Student: I have a nanobody design aimed at bacterial 3-dehydroquinate dehydratase.

The target is: MAEIDARLQALGRELDVEVESFQTNHEGEMCERIHQAYADGVDAVLINAGAWTHYSYGIRDALAILPVPIVEIHMSNIHAREPFHHQSVFAEIAKGQICGFGTESYLLGLCAAVAATAQ

The starting binder is: QVQLVESGGGLVQAGGSLRLSCAASGFKGDVWRMEWYRQAPGKEREGVAQILADGHGTRYADSVKGRFTISRDNAKNTVYLQMNSLKPEDTAVYYCNVREADEDRTLYNYWGQGTQVTVSA

The two are predicted to dock like this:
Amino acid sequence: MAEIDARLQALGRELDVEVESFQTNHEGEMCERIHQAYADGVDAVLINAGAWTHYSYGIRDALAILPVPIVEIHMSNIHAREPFHHQSVFAEIAKGQICGFGTESYLLGLCAAVAATAQ
Amino acid sequence: QVQLVESGGGLVQAGGSLRLSCAASGFKGDVWRMEWYRQAPGKEREGVAQILADGHGTRYADSVKGRFTISRDNAKNTVYLQMNSLKPEDTAVYYCNVREADEDRTLYNYWGQGTQVTVSA
């Protein structure tokens, strides 16, 4: 994660955007961070929610308060796995999904978020 | 068509006050955020104050905290910047910025033409 954060910071500087990163193993802390992002007036969110992608309506509901682009990130191609991996509870509120490119999914996601906010 | 019309700029002595207005119209989606930016000659444009759509979230640059107040009149779709205790270093062109979010979660960015504020020593 430190390498990914450093690469995102570097790309953010190239794209003239500020990137803040947050990681937690606790669903409640993720929800609180999303609520803080609302209060901060952020322009976009990139989220890799891991297993929470398939079941966490708590995180989904927190994200739904944001009217800004939400880019769903997966390092693996979740659609090439067993069928239950195909479901994302974020699908209805996500601007888009980038999956299957390993670490590059994050960098591509930043580019997508910038494109959706540069309008 | 989206329009942002700024007004209220001018020449004022240090210690004085000005009130800037930005009347916004023509939006199809929801206004997410309204902001004031400023740009002094030879410097980069910098954020001054921000107000969120619900009117509760406000943020200020450290250099203006306690002196400037951002507010919003939703009925008129207008944002204000009350500037008190003005200093020569507040001299700049002040720009209104509006961010609109559509149903597809695309964030649109609109700028006004700017209004000049000049604070004499």
């Amino acid at each position: 994660m430190a390498e990914i954060d450093a690469r995102l910071q570097a790309l953010g500087r190239e794209l003239d955007v500020e990137v803040e990163s947050f990681q937690t193993n606790h669903e409640g802390e993720m929800c609180e961070r999303i609520h803080q992002a609302y209060a901060d007036g952020v322009d976009a969110v990139l989220i890799n929610a891991g297993a929470w992608t398939h079941y966490s309506y708590g995180i989904r509901d927190a994200l739904a308060i944001l009217p800004v682009p939400i880019v769903e990130i997966h390092m693996s191609n979740i659609h090439a796995r067993e069928p239950f991996h195909h479901q994302s509870v974020f699908a209805e509120i996500a601007k888009g999904q980038i999956c299957g490119f390993g670490t590059e999914s994050y960098l591509l996601g930043l580019c997508a978020a910038v494109a959706a906010t540069a309008q | 068509q989206v329009q942002l019309v700024e007004s209220g700029g001018g020449l004022v002595q240090a210690g004085g006050s000005l009130r800037l207005s930005c009347a916004a119209s023509g939006f199809k989606g929801d206004v997410w955020r309204m902001e004031w930016y400023r740009q002094a000659p030879g410097k980069e444009r910098e954020g001054v104050a921000q107000i969120l759509a619900d009117g509760h979230g406000t943020r200020y640059a450290d250099s203006v905290k306690g002196r400037f107040t951002i507010s919003r009149d939703n009925a008129k779709n207008t944002v204000y910047l009350q500037m008190n205790s003005l200093k020569p270093e507040d001299t700049a062109v002040y720009y209104c910025n509006v961010r609109e979010a559509d149903e597809d979660r695309t964030l649109y960015n609109y700028w006004g033409q700017g209004t000049q504020v000049t604070v004499s020593a």

How does it sit?

Tutor: The structures and binding effects here are all computed, not measured. Numbering runs sequentially along each chain, with no antibody scheme. CDR1 and CDR2 cover the target's Tyr38 to Asp43, with the binder's Trp32 also reaching target Pro67. CDR3 lies across the target's Leu66 to Pro69, Ile93, Lys95 and C-terminal end.

Student: Does Leu107Trp in CDR3 strengthen or weaken the complex?

Tutor: It is predicted to weaken it greatly. Leucine nestles among the target's Asp43, Val68, Pro69 and Thr117, and its backbone hydrogen-bonds to target Ala116. With tryptophan, no reliable binding arrangement emerges, perhaps because the ring is too bulky.

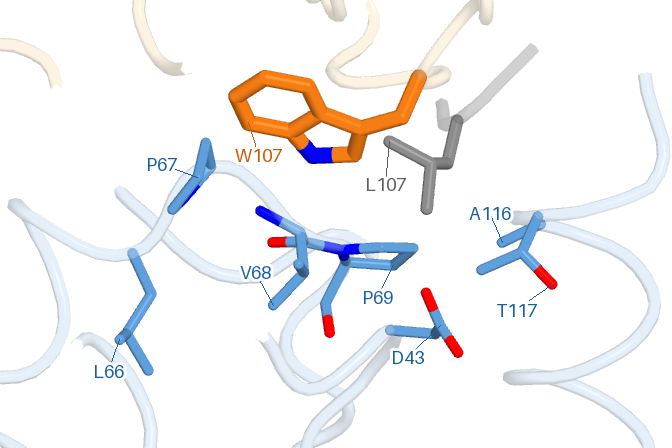
Leu107Trp near target Asp43, Val68, Pro69 and Thr117, with the old side chain gray, the new one orange and the target blue. Throughout, dashed lines are the polar contacts of just the one model drawn; only those that persist from model to model count as bonds in the text.

Student: Is Leu52Phe + Asp54Trp in CDR2 an upgrade?

Tutor: No, a predicted downgrade. Position 52 trades packing on target Tyr38 and Ala39 for Gly41. Trp54 rests against Tyr38 and Gly41 but gives up aspartate's hydrogen bond to Tyr38. Either mutation could be responsible.

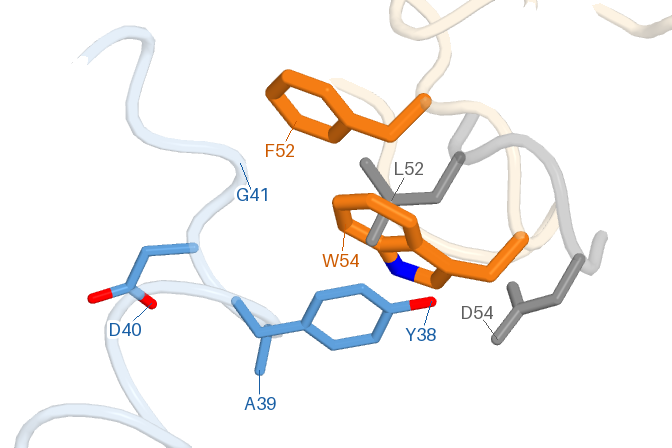
Leu52Phe + Asp54Trp beside target Tyr38, Ala39 and Gly41.

Student: Does Gln50Arg, also in CDR2, make the binder less effective?

Tutor: No, more effective, by prediction. Glutamine only grazes target Asp40 and Gly41, whereas arginine hydrogen-bonds to the backbone of Ala39 and Asp40. Its length and hydrogen-bond donors probably suit the carbonyls at this helix end. The binder's Arg99 also gains a bond to target Thr117's backbone. This becomes the current lead.

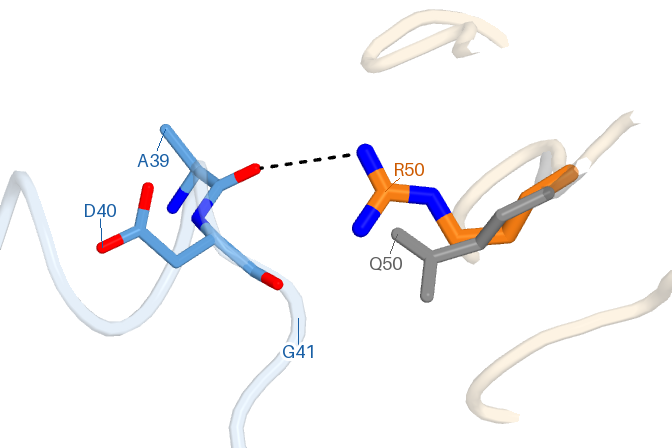
Gln50Arg beside target Ala39, Asp40 and Gly41.

Student: I'm deciding whether to order Arg50Thr + Leu52Asn. Better or worse than the current lead?

Tutor: Worse; predicted binding drops. Threonine loses arginine's backbone bonds, and the binder's Arg59 loses a salt bridge with target Asp40. Asn52 replaces packing with a hydrogen bond to target Ala39's backbone, apparently too little compensation.

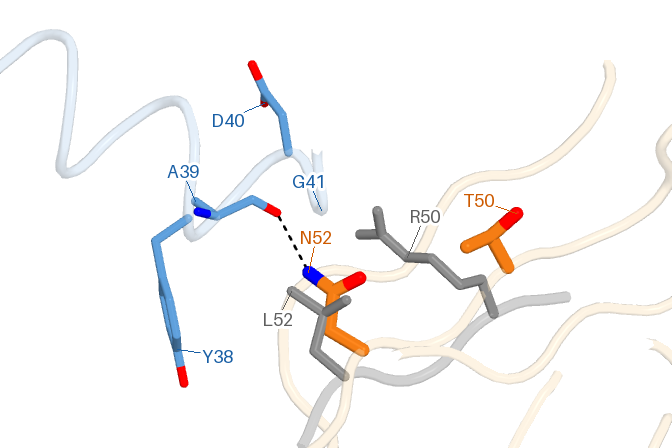
Arg50Thr + Leu52Asn near target Ala39, Asp40 and Gly41.

Student: Is Lys28Thr in CDR1 going to bind worse?

Tutor: No, about equally in the prediction. Neither side chain keeps contact with the target, so the current lead stays.

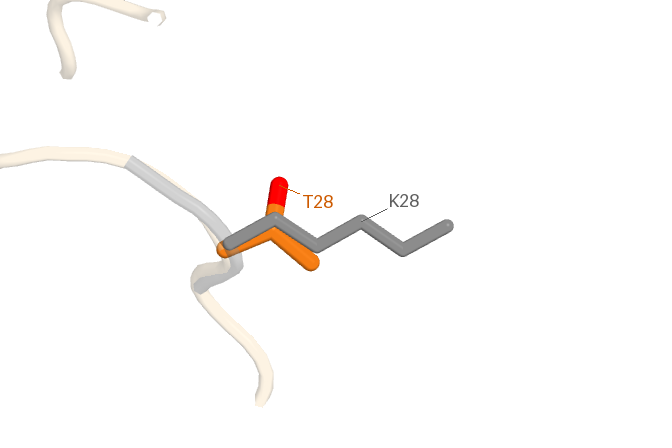
Lys28Thr, with no target residue close enough to draw.

Student: Does Arg105Gly in CDR3 bind more tightly?

Tutor: No; computed binding is far weaker. Arginine hydrogen-bonds to the backbone of target Leu66, Val68 and Ile93, and packs against the latter two. Glycine has no side chain for either job, and the complex has no dependable geometry.

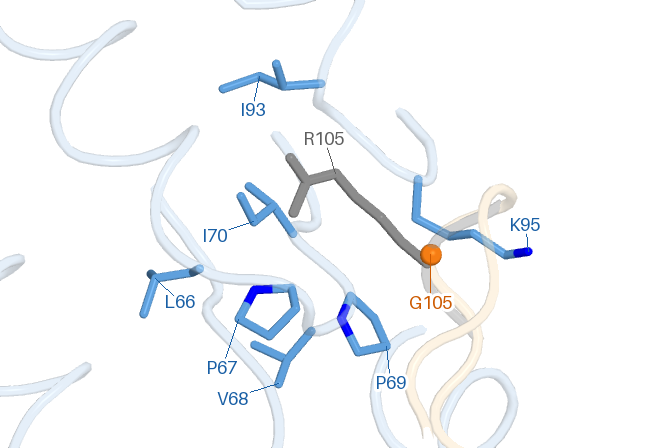
Arg105Gly near target Leu66, Val68 and Ile93.

Student: What does Asp102Ile, in the same loop, do to the complex?

Tutor: It weakens it sharply, as modelled. Both residues merely brush target Pro67, so direct contacts don't explain this. The binder's Arg99 loses its bond to target Thr117, and its Leu107 leaves target Pro69, hinting that aspartate supports the loop's shape.

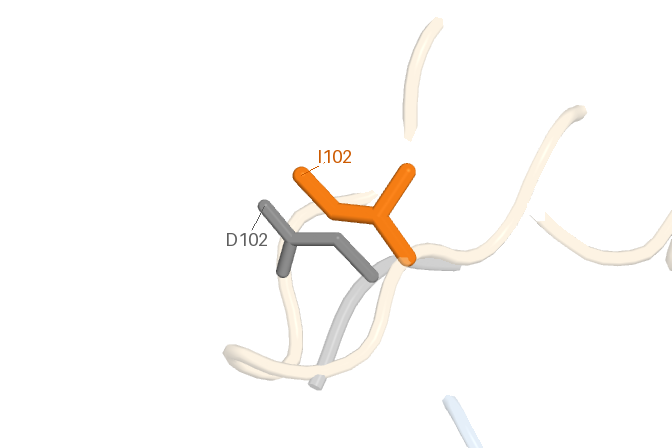
Asp102Ile, with no target residue near enough to show.

Student: Is Asp54Phe + Leu107Phe an upgrade?

Tutor: No, a steep predicted downgrade, with no credible placement on the target. Asp54 has little contact with target Tyr38 in the current lead, while Leu107 is closely surrounded. Given the tryptophan result, I suspect the ring at 107, though this pair doesn't isolate it.

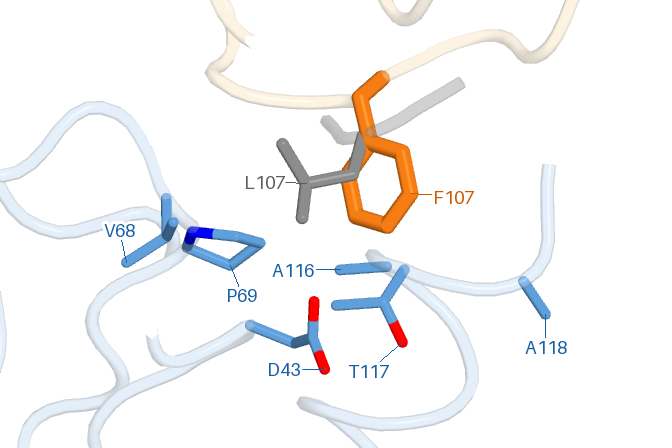
Leu107Phe near target Asp43, Val68, Pro69 and Thr117.

Student: Does Arg50Gly + Leu52Arg make the binder less effective?

Tutor: Yes, it is expected to be far less effective. Arg52 packs on the target and bonds to the backbone of its Tyr38 and Ala39, but Gly50 makes no lasting contact. The binder's Arg59 loses its salt bridge, and its Arg99 and Arg105 each lose a backbone bond. Arginine at 52 seems no substitute for arginine at 50.

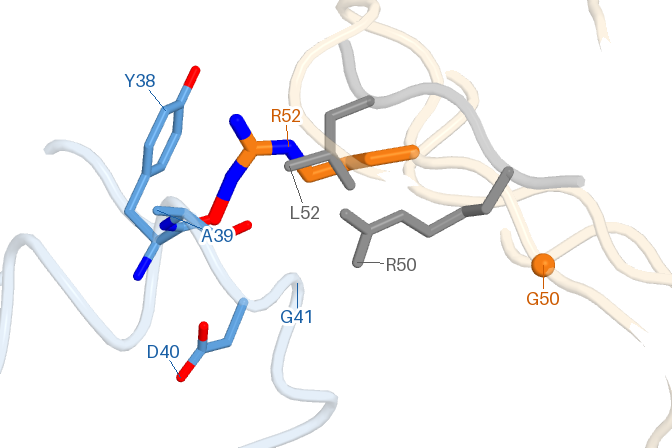
Arg50Gly + Leu52Arg near target Tyr38, Ala39 and Asp40.

Student: Would Leu52Gly alone bind better or worse?

Tutor: Worse, the prediction says. Leucine's packing on target Ala39 and Gly41 disappears, and the binder's Arg50 loses its bond to Ala39. Leucine may both cover this surface and steady that arginine.

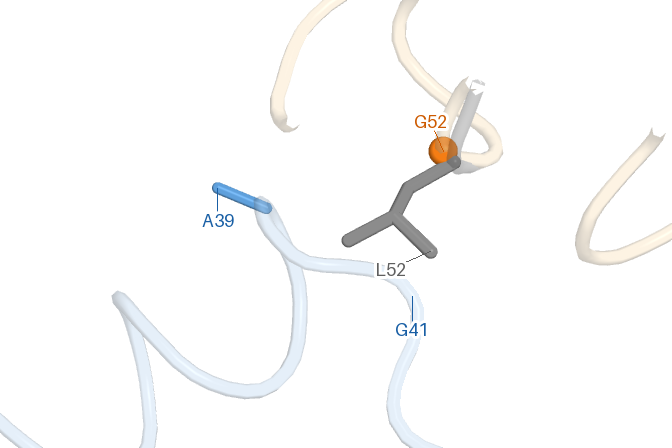
Leu52Gly near target Ala39 and Gly41, with the old binder laid onto the new pose.

Student: Is Leu107Pro going to bind worse?

Tutor: Yes, predicted binding is far worse, and the pose becomes uncertain. Proline lacks leucine's reach and cannot donate a backbone hydrogen bond, which may disrupt the pairing with target Ala116. Together with the aromatic variants, this suggests a site particular about shape.

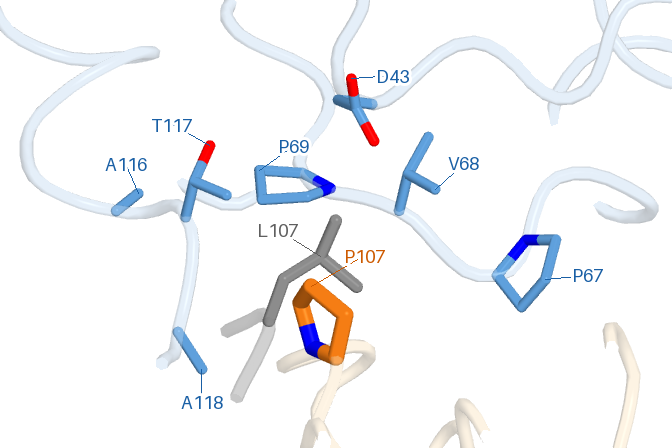
Leu107Pro near target Val68, Pro69, Ala116 and Thr117.

Student: Does Ala101Ser in CDR3 bind more tightly?

Tutor: No; modelled binding is weaker. Serine keeps alanine's packing on target Pro67 and adds a hydrogen bond to its backbone. However, the binder's Arg99 and Asn109 lose their bonds to target Thr117 and Gln119, respectively. The new bond may pull the loop out of position.

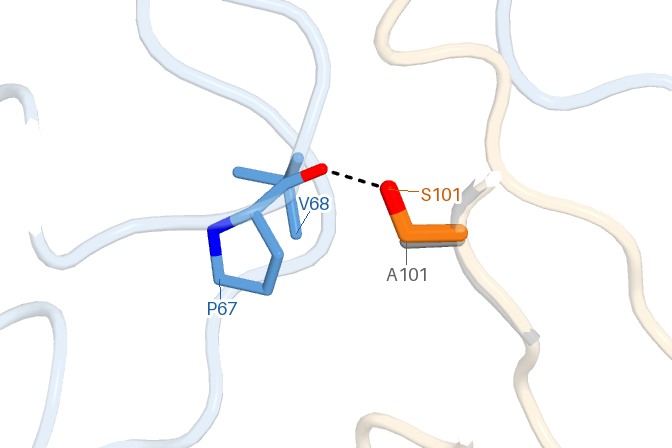
Ala101Ser beside target Pro67 and Val68.

Student: Does Asp30Leu + Ala53Gly, in CDR1 and CDR2, strengthen or weaken the complex?

Tutor: It is predicted to strengthen it. Asp30 has no stable contact, whereas leucine packs on target Pro67, a natural partner for a nonpolar side chain. Position 53 stays off the target, but neighbouring Leu52 and Asp54 regain contact with target Tyr38, perhaps through glycine's flexibility. The binder's Arg105 also gains packing on Pro67. Neither mutation can be credited alone, and both enter the current lead.

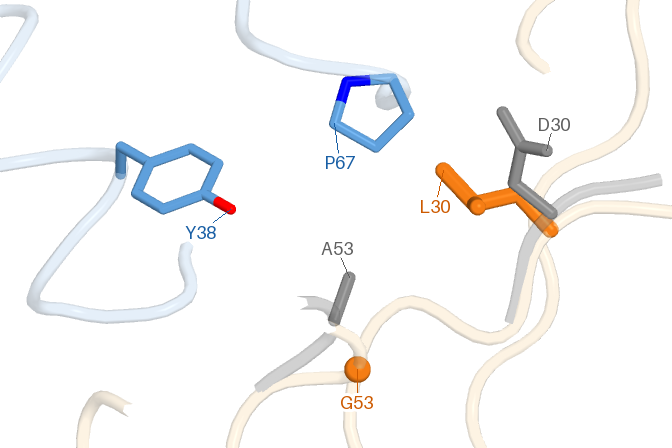
Asp30Leu + Ala53Gly with target Tyr38 and Pro67.

Student: Is Arg105Met an upgrade?

Tutor: No, a large computed downgrade, with no trustworthy pose. Arginine now bonds to the backbone of target Ala64, Leu66, Val68 and Ile93. Methionine offers length for packing but cannot donate those bonds. Since glycine also fares badly, arginine's charged tip probably matters.

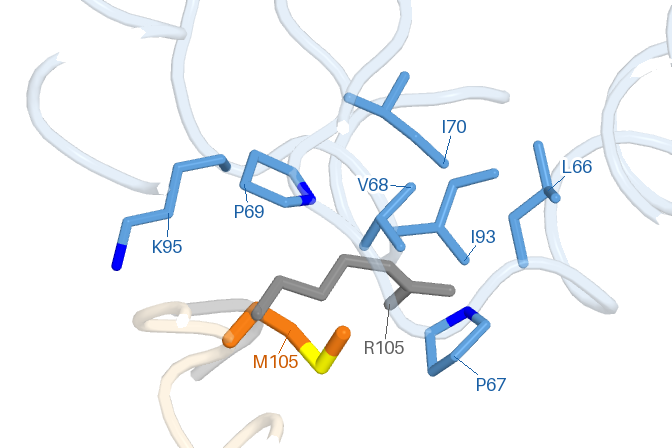
Arg105Met near target Leu66, Val68 and Ile93, laid onto the earlier design's pose.

Student: Does Arg50Met + Arg99Lys make the binder less effective?

Tutor: Yes, far less in the prediction, which finds no convincing complex. Methionine cannot reproduce Arg50's bonds to target Ala39 and Asp40. Lysine keeps Arg99's charge, but may not span target Asp43 and Thr117 as arginine does. Their separate effects are unknown.

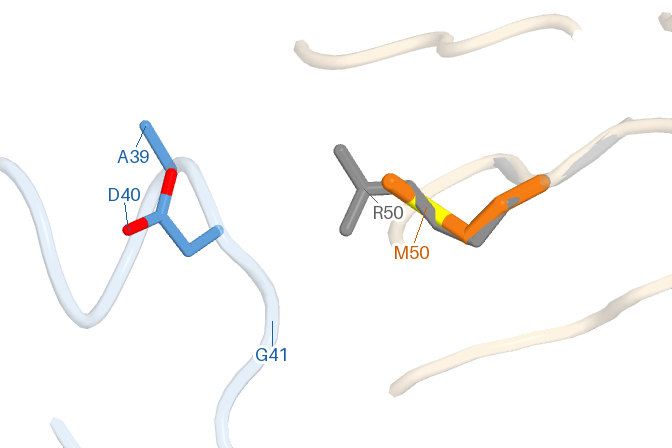
Arg50Met near target Ala39, Asp40 and Gly41, laid onto the earlier design's pose.

Student: Should I expect better or worse binding from Arg99Ile + Tyr108Trp in CDR3?

Tutor: Neither; predicted binding is about the same. Isoleucine gives up the salt bridge with target Asp43 and the bond to Thr117, while tryptophan packs on target Gln119 as tyrosine does. The binder's Thr106 gains packing on target Ala116, and its Arg105 loses the bond to Ala64. Arg99 therefore looks dispensable, unless tryptophan compensates, which casts suspicion on Arg50Met in the previous variant. The current lead stays.

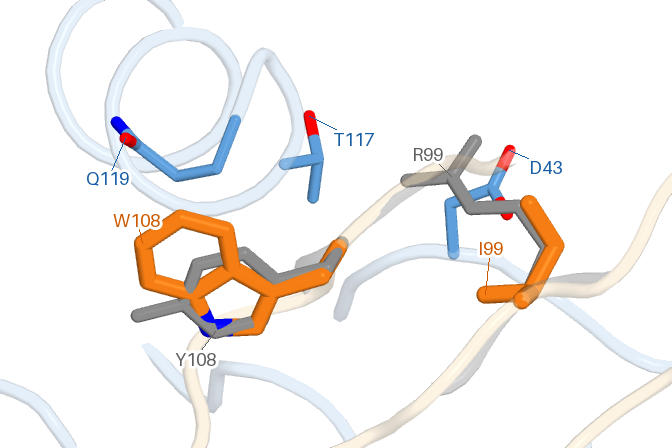
Arg99Ile + Tyr108Trp near target Asp43, Thr117 and Gln119.

Student: Which design comes out best?

Tutor: The one carrying Asp30Leu + Gln50Arg + Ala53Gly. It is predicted to bind far better than the start, with moderate confidence in the interface.

Its sequence is: QVQLVESGGGLVQAGGSLRLSCAASGFKGLVWRMEWYRQAPGKEREGVARILGDGHGTRYADSVKGRFTISRDNAKNTVYLQMNSLKPEDTAVYYCNVREADEDRTLYNYWGQGTQVTVSA

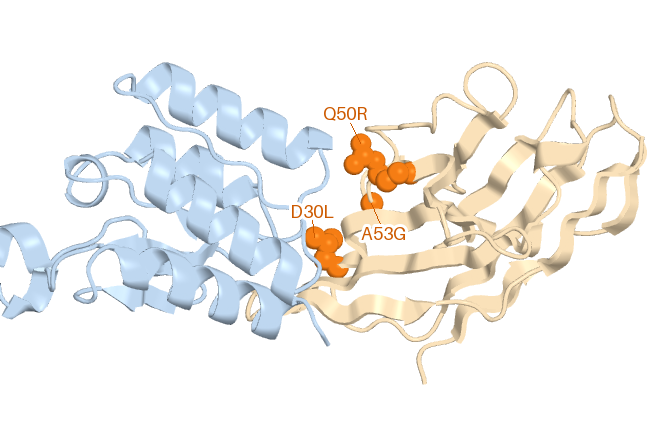
The final complex, with the target pale blue, the binder pale orange and side chains that differ from the start as orange spheres.

Student: So what does this target want from a binder?

Tutor: The predictions favor arginines at binder positions 50 and 105 that hydrogen-bond to the target's backbone, around Ala39 and Asp40 for the first and Leu66, Val68 and Ile93 for the second. They favor leucine at 107 against target Val68 and Pro69, and at 52 near target Tyr38. Around target Pro67, they favor nonpolar contact from the binder's Ala101 and from Leu30, tested only together with Gly53. The binder's Trp32, Arg33 and Asp104 also contribute contacts but are never varied.

They disfavor aromatic rings or proline at 107, removing either key arginine, and replacing Asp102 with isoleucine despite its scant contact. An added hydrogen bond, as with Ser101, is no predicted gain when established contacts are lost along with it.